# Antibody Fv substitutions against a GyrI-like protein

The target is the GyrI-like domain-containing protein of Enterococcus cecorum.

Target sequence: MIRLSSITAKLLTIDEGEVVQMLHVGPYDEEVHSLKVMEALLEDSGYENDFSASRDHHEIYLSDPRRCAPEKLKTILRHPVRPKG

Starting Fv, numbered sequentially along each chain: VH: QVQLVQSGAEVKKPGASVKVSCRASGYTFDNYDISWVRQAPGQGLEWMGWILTVFDSPDYSQKLQGRVTMTTDTSTNTVYMELRTLQSDDTAVYYCARTPSFGITPSGYSGMDVWGQGTTVTVSS VL: DVVMTQSPLSLPVTLGQPASISCRSSQSVDPSDPYTSLNWFQQGPGQSPRRLIYKISNRASGVPDRFSGSGSGTDFTLKISRVEAEDVGVYYCMQQYFGIATFGGGTKVEIK

Modelled complex:
């Protein structure tokens, strides 16, 4: 079973600064759907992406793709953000 | 101070369920995940699973898959572990322990840095 | 499935003398791989475990410098340079791999 996760994206402050993040459950090539959810949160939140040389898109792989079925893979998608000026 | 405070000891009969709570304080709850580890009398440590606290998303050990449920209540910074269909060999001390969420620190996984006091669960006829 | 093997199972030591505990993993640990780690825990009598060493050789906060970890590949060692009375208890190695934790069987350190 292929599962597209729509788990709520969240704004969070971590050691590297403010981020938006979301748990993507499912195959890597379906991450575009989760990225759209993250973008929609930013449009409504008063925050915008804050990409730079030192702050970038991160994928945090929580499942070993060699041992986990694609539909069960868990990946955290994380983008740096800042308040809109 | 960083603390994980667990619910009190339980005595259960075979076939029952137990639900143990683990309340976190003194740190940013969303930056850490919670593992559950049990220890039968005179035995070593056995990892039961963990929960991504921010996302309320658990993964369980293969041995316990189907009998264990882990959940998060972010309004009280509490994680719960429920073990169903108890047998006598489920008698153990049950610990919660926190692990920095992957990607919060640049170094990756580093094990459980703070442990709860443990909850003794006794399953007897 | 990762298997962690510790030796010895029991380690009687004399106060003030060194102690060494071995841990072998069925799966190699690469220190540059953020998805896997080799860690050590200490459990005193009647107490919860505490993290002693993380990522092979890093001492956790508050751990005395008489404790050190080393190793590579599949073979790892915890050393106590001079055993003190408070060091009695059971020591566990553990490999964390994509979140999954596997503990060794433990090594009981006791004063002879």
């Amino acid at each position: 079973m292929i599962r597209l996760s729509s788990i709520t994206a969240k704004l969070l402050t971590i050691d590297e600064g403010e981020v938006v993040q979301m748990l993507h459950v499912g195959p890597y090539d379906e991450e575009v759907h989760s990225l759209k959810v993250m973008e929609a949160l930013l449009e409504d939140s008063g925050y915008e992406n804050d990409f730079s040389a030192s702050r970038d898109h991160h994928e945090i792989y929580l499942s070993d793709p060699r041992r986990c079925a694609p539909e069960k893979l868990k990946t955290i998608l994380r983008h740096p953000v800042r308040p809109k000026g | 101070q960083v603390q994980l405070v667990q619910s009190g000891a339980e005595v259960k009969k075979p076939g029952a369920s137990v639900k143990v709570s683990c309340r976190a304080s003194g740190y940013t709850f969303d930056n850490y995940d919670i593992s559950w580890v049990r220890q039968a009398p005179g035995q070593g440590l056995e990892w039961m699973g963990w929960i991504l606290t921010v996302f309320d998303s658990p993964d369980y050990s293969q041995k316990l898959q189907g009998r264990v449920t882990m959940t998060t209540d972010t309004s009280t910074n509490t994680v719960y572990m429920e073990l169903r269909t108890l047998q006598s060999d489920d008698t153990a001390v049950y610990y919660c322990a926190r692990t920095p969420s992957f990607g919060i620190t640049p170094s990756g996984y580093s094990g459980m840095d703070v442990w709860g006091q443990g909850t003794t669960v006794t399953v007897s006829s | 499935d990762v298997v962690m093997t510790q030796s010895p199972l029991s380690l009687p030591v004399t106060l003030g003398q060194p102690a060494s505990i071995s841990c072998r993993s069925s799966q190699s640990v690469d220190p540059s791989d953020p998805y896997t780690s080799l860690n050590w825990f200490q459990q005193g009598p009647g107490q919860s475990p505490r993290r002693l060493i993380y990522k092979i050789s890093n001492r956790a906060s508050g751990v005395p410098d008489r404790f050190s970890g080393s190793g590579s590949g599949t073979d790892f060692t915890l050393k106590i340079s001079r055993v003190e009375a408070e060091d009695v208890g059971v020591y566990y190695c553990m490999q964390q791999y994509f979140g999954i934790a596997t503990f060794g069987g433990g090594t009981k350190v006791e004063i002879k």

Every structure and binding outcome here comes from computation, with no experimental measurement behind it.

## Candidate 1

Against the running best, still the starting Fv, VH p.Asp59Arg is predicted to bind worse. VH Asp59 forms a salt bridge with target Lys74, whereas the arginine variant cannot be placed reliably. Bringing a positive charge toward that lysine is a plausible cause.

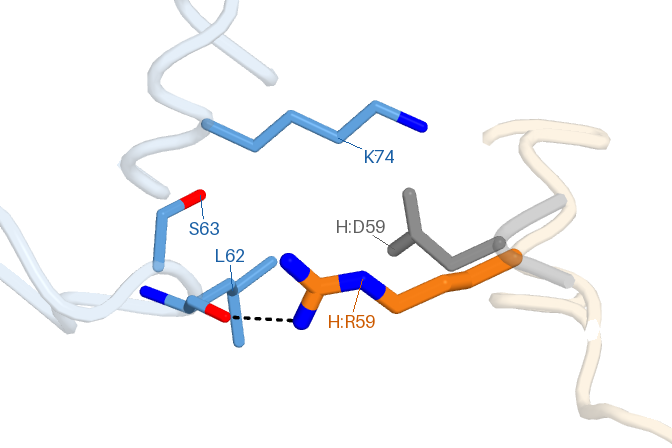
VH p.Asp59Arg with target Leu62, Ser63 and Lys74, showing the old side chain in gray, the new in orange and target residues in blue. The close-ups each come from a single predicted structure, whose polar contacts are dashed; the text counts only contacts that most of the models share.

## Candidate 2

Predicted effect on affinity, VH p.Phe55Val + VL p.Phe98Tyr: detrimental. VH Phe55 lies against target Gln21, Met22, Leu23 and Ile76, while VL Phe98 covers target Tyr61 through Asp64. The variant yields no trustworthy binding geometry. Valine may be too small for its patch, but the two substitutions cannot be separated here.

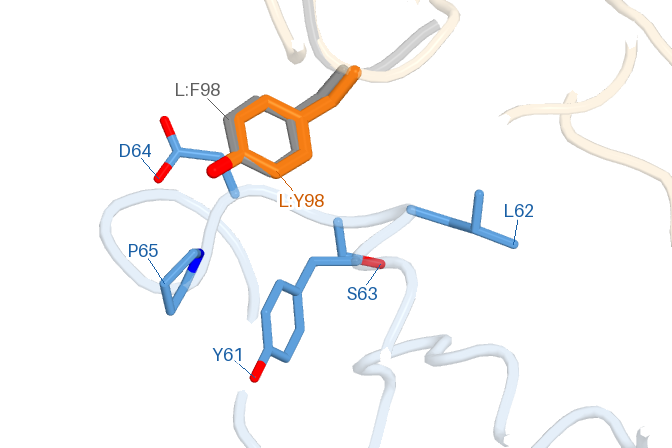
VL p.Phe98Tyr with target Tyr61 through Pro65.

## Candidate 3

Note on VH p.Ile104Tyr + VH p.Pro106Leu: predicted affinity improves. VH Tyr104 keeps the contact with target Ile14 and adds packing and a backbone-to-backbone hydrogen bond with Asp15. VH Leu106 reaches target Ile60, where proline had no lasting partner. Nearby, the VH backbone gains hydrogen bonds to target Arg78 and Gln21, suggesting a better-seated CDR-H3 loop. Both substitutions carry forward.

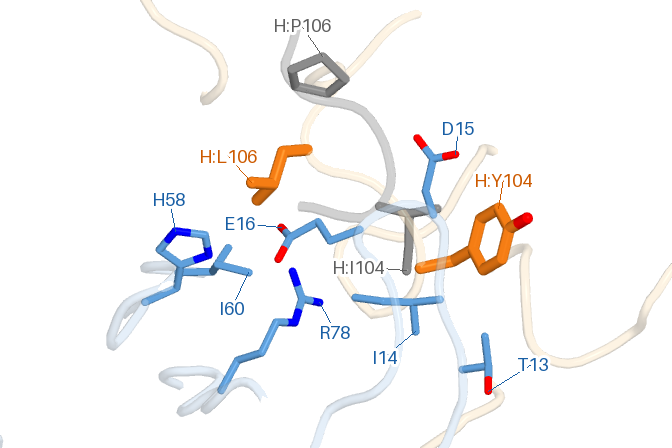
VH p.Ile104Tyr + VH p.Pro106Leu with target Ile14, Asp15, Ile60 and Arg78.

## Candidate 4

Per the model, VH p.Ile34Val + VL p.Tyr97Trp + VL p.Phe98Leu probably lowers affinity. VL Tyr97 hydrogen-bonds to target Asp64 and Arg66; tryptophan, lacking the hydroxyl, only grazes Leu62 and Ser63. VL Leu98 retains just target Leu62, and VH residue 34 has no stable contact in either form. A looser hold on this target loop likely explains the decline.

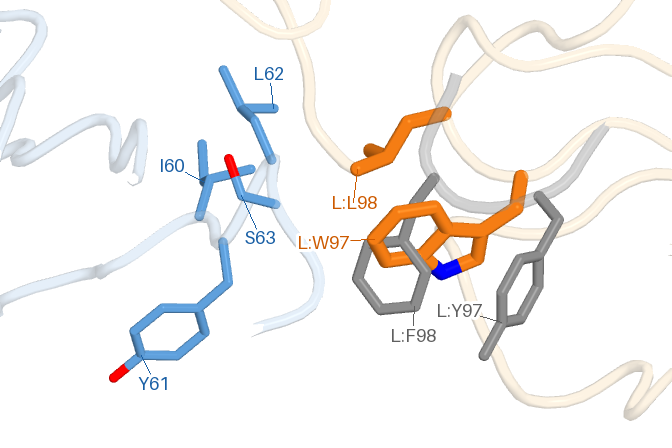
VL p.Tyr97Trp + VL p.Phe98Leu with target Ile60 through Ser63, the old binder overlaid on the new pose.

## Candidate 5

Against the running best, VH p.Leu106Thr + VL p.Tyr97Trp + VL p.Phe98Leu computes as worse. VH residue 106 trades packing on target Ile60 for a glancing contact with Asp15. The VL pair again gives up its broad hold, leaving only target Leu62. The repeat casts suspicion on that pair without isolating either member.

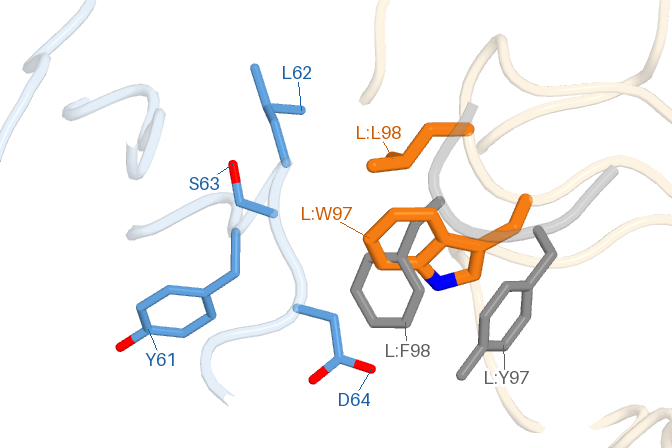
VL p.Tyr97Trp + VL p.Phe98Leu with target Tyr61 through Asp64, the old binder overlaid on the new pose.

## Candidate 6

Expected effect on affinity, VH p.Leu106Asp: beneficial. Leucine's contact with target Ile60 gives way to packing and a hydrogen bond with His58, plus a salt bridge with Arg78. These polar partners apparently outweigh the like charge of nearby target Glu16. VH Asp106 joins the running best.

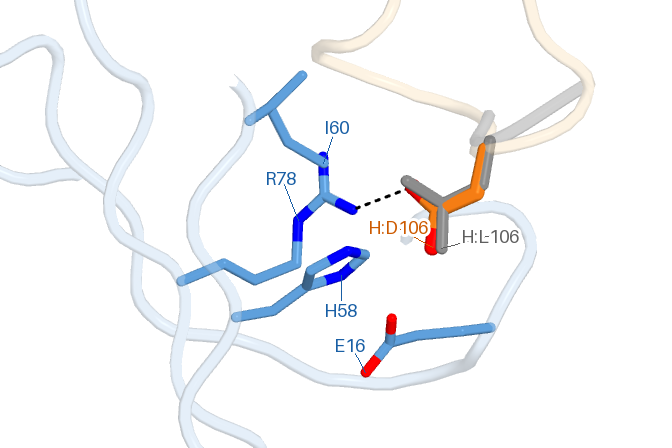
VH p.Leu106Asp with target Glu16, His58, Ile60 and Arg78.

## Candidate 7

Note on VL p.Phe98Tyr: predicted affinity weakens sharply. Both rings cover target Tyr61 through Asp64. Elsewhere, VH Leu52 gains contact with target Leu62, but hydrogen bonds from VH Gly103 to target Gln21 and VH Asp106 to target His58 disappear. The cost may be indirect, since the local contacts do not explain it.

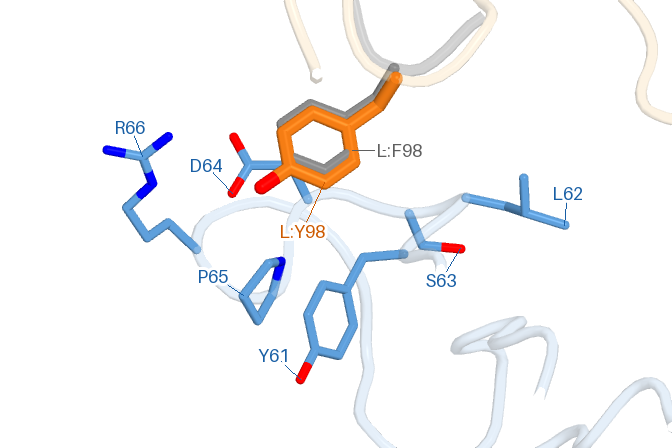
VL p.Phe98Tyr with target Tyr61 through Arg66.

## Candidate 8

Per the model, VH p.Ser57Asp probably reduces affinity. Serine's hydrogen bond to target Lys74 becomes a salt bridge, with packing against Leu23 and Lys74. However, VH Phe102 loses its contacts with target Leu62 and Arg78, and VH Gly103 its bond to target Gln21. The local gain seems to come at the expense of CDR-H3.

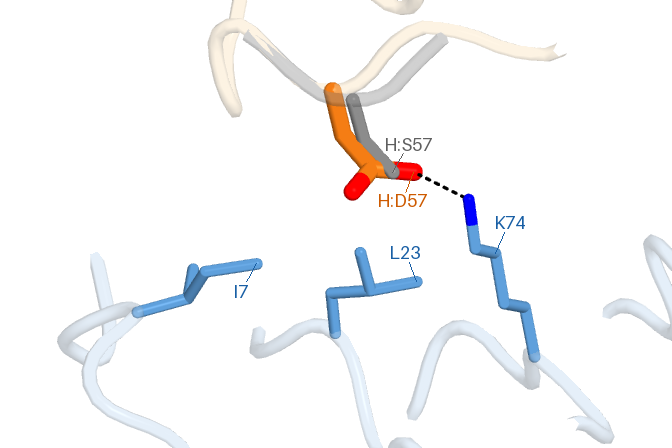
VH p.Ser57Asp with target Ile7, Leu23 and Lys74.

## Candidate 9

Against the running best, VH p.Val54Ile + VH p.Ser57Asp + VH p.Phe102Lys is predicted to bind better. VH residue 54 exchanges a backbone hydrogen bond to target Lys10 for packing against Lys10 and Leu12. VH Asp57 again pairs with target Lys74. VH Lys102 preserves phenylalanine's backbone bond to target Arg78 and its contacts with Ile60 and Leu62, presumably through its hydrocarbon stem.

Since VH Asp57 alone is unfavorable, one or both companions appear to tip the balance. All three carry forward.

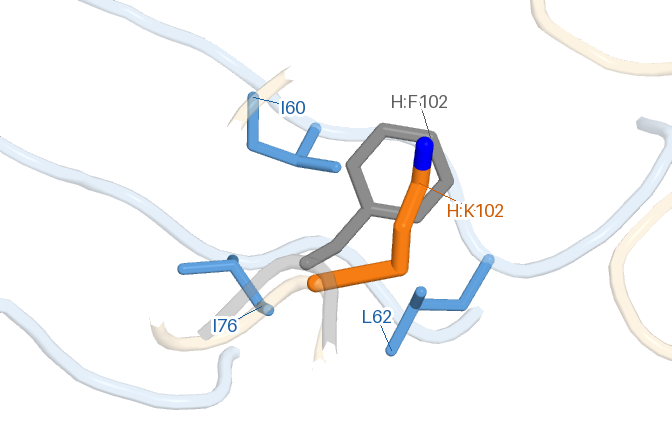
VH p.Phe102Lys with target Ile60, Leu62 and Ile76.

## Candidate 10

Modelled effect on affinity, VL p.Phe98Tyr + VL p.Gly99Asn: detrimental. Tyrosine keeps phenylalanine's partners, and asparagine merely brushes target Leu62, where glycine had no stable contact. VL Tyr35 regains a hydrogen bond to target Tyr61, but VH Tyr104 and Thr105 lose theirs to target Asp15, which may matter more.

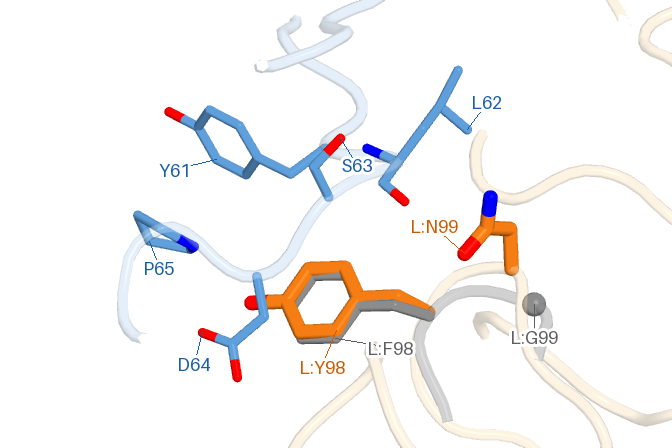
VL p.Phe98Tyr + VL p.Gly99Asn with target Tyr61 through Pro65.

## Candidate 11

Note on VH p.Ile54Phe + VH p.Tyr109His: computed affinity falls steeply. VH Phe54 adds target Gln21 to its Lys10 and Leu12 contacts, while VH His109 loses tyrosine's faint touch on target Leu62. The binder shifts, and VH Lys102 lets go of target Leu62 and Arg78. The bulkier ring could force that movement, though neither substitution is tested alone.

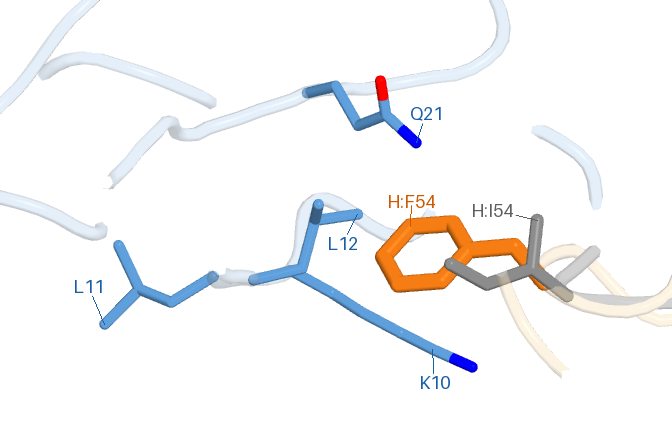
VH p.Ile54Phe with target Lys10, Leu11, Leu12 and Gln21.

## Candidate 12

Per the model, VL p.Phe98Tyr probably lowers affinity in the current background. The ring's contacts are unchanged. Hydrogen bonds appear elsewhere, but VH Phe55 leaves target Lys10, and VH Tyr104 and Thr105 again lose their bonds to target Asp15. As in candidate 7, this VL substitution seems to unsettle CDR-H3.

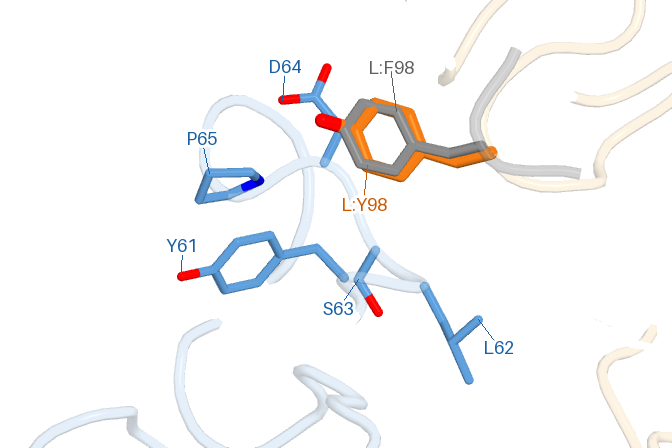
VL p.Phe98Tyr with target Tyr61 through Pro65.

## Candidate 13

Against the running best, VH p.Leu52Met + VL p.Phe98Tyr computes as better. Methionine meets target Leu62 just as leucine does, and tyrosine still spans target Tyr61 through Asp64, so the contacts offer no explanation. Only VH Met52 distinguishes this from candidate 12. Its flexibility may help accommodate tyrosine around their shared partner, target Leu62, but its value alone is untested. Both carry forward.

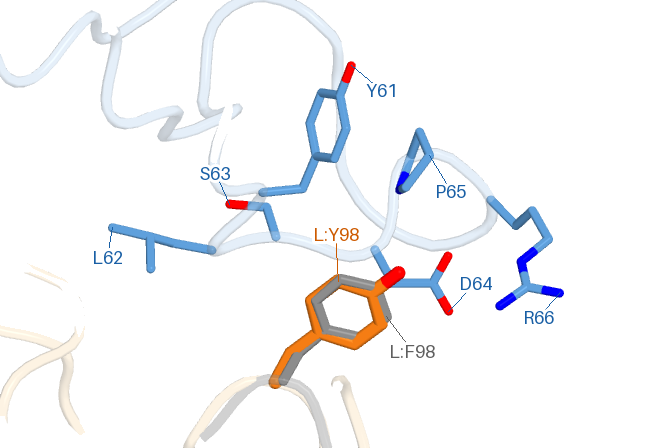
VL p.Phe98Tyr with target Tyr61 through Arg66.

## Candidate 14

Predicted effect on affinity, VH p.Tyr109Phe + VL p.Tyr98Leu: strongly detrimental. VL Leu98 keeps target Leu62 through Asp64 but loses Tyr61, and VL Tyr97 comes off target Arg67. VH Phe109 drops the marginal contact with target Leu62. Reduced coverage of the loop is a reasonable explanation, with either substitution potentially responsible.

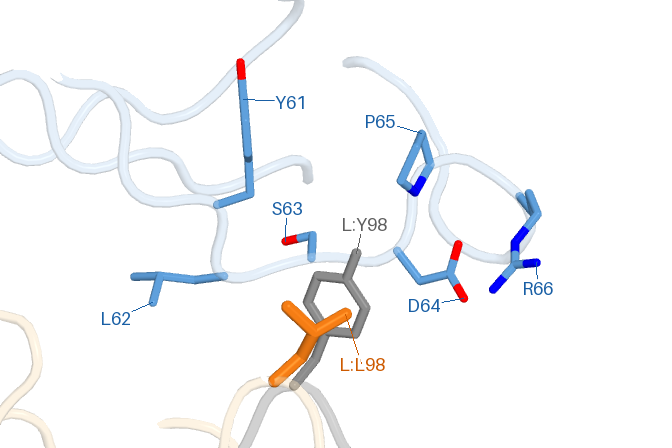
VL p.Tyr98Leu with target Tyr61 through Arg66.

## Candidate 15

Note on VH p.Asp106Thr: expected affinity weakens greatly. Aspartate packs against and hydrogen-bonds to target His58, whereas threonine rests against target Glu16. VH Thr105 also loses its packing against target Asp15. Together with candidate 6, this suggests that a carboxylate suits the site better than a hydrophobic or small neutral polar side chain.

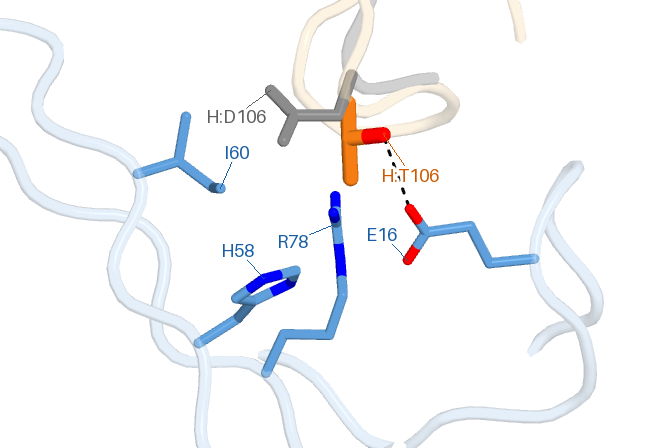
VH p.Asp106Thr with target Glu16, His58, Ile60 and Arg78.

## Final design

Candidate 13 is the overall best, predicted to bind far better than the start, with moderate confidence in its modelled interface. VH carries p.Leu52Met + p.Val54Ile + p.Ser57Asp + p.Phe102Lys + p.Ile104Tyr + p.Pro106Asp, and VL carries p.Phe98Tyr.

Final sequence: VH: QVQLVQSGAEVKKPGASVKVSCRASGYTFDNYDISWVRQAPGQGLEWMGWIMTIFDDPDYSQKLQGRVTMTTDTSTNTVYMELRTLQSDDTAVYYCARTPSKGYTDSGYSGMDVWGQGTTVTVSS VL: DVVMTQSPLSLPVTLGQPASISCRSSQSVDPSDPYTSLNWFQQGPGQSPRRLIYKISNRASGVPDRFSGSGSGTDFTLKISRVEAEDVGVYYCMQQYYGIATFGGGTKVEIK

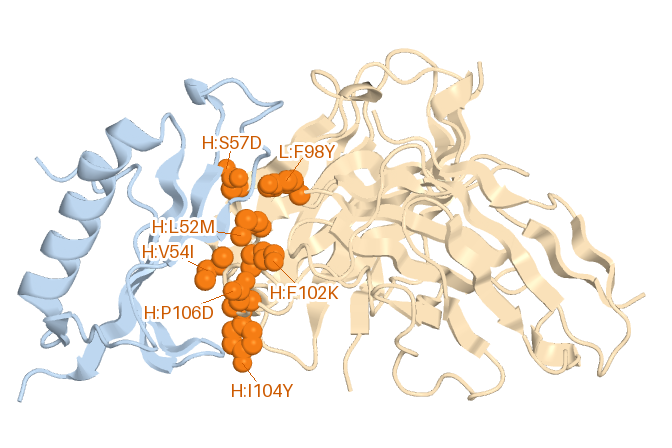
The whole final complex, with the target pale blue, the binder pale orange and side chains that differ from the start as orange spheres.

## What this target wants

Along target Tyr61 through Arg67, the predictions favor aromatic coverage: hydrogen-bonding tyrosine at VL 97 and a ring at VL 98, where tyrosine is preferred only alongside VH Met52.

In CDR-H2, they favor VH Ile54 against target Lys10 and Leu12, VH Phe55 over target Leu23 and Ile76, and acidic VH Asp57 and Asp59 facing target Lys74. VH Asp57 is favored only in company with VH Ile54 and Lys102.

In CDR-H3, they favor a side chain at VH 102 long enough to reach target Ile60 and Leu62, VH Tyr104 beside target Ile14 and Asp15, and VH Asp106 at target His58. That aspartate has the clearest support from single substitutions.

The predictions disfavor arginine at VH 59 and threonine at VH 106. Less certainly, because they appear only in combinations, they also disfavor VH Phe54, VH Val55, VL Trp97, VL Leu98 and replacing VH Tyr109. A substitution that keeps or adds local contacts can still lower predicted affinity, often alongside lost CDR-H3 hydrogen bonds.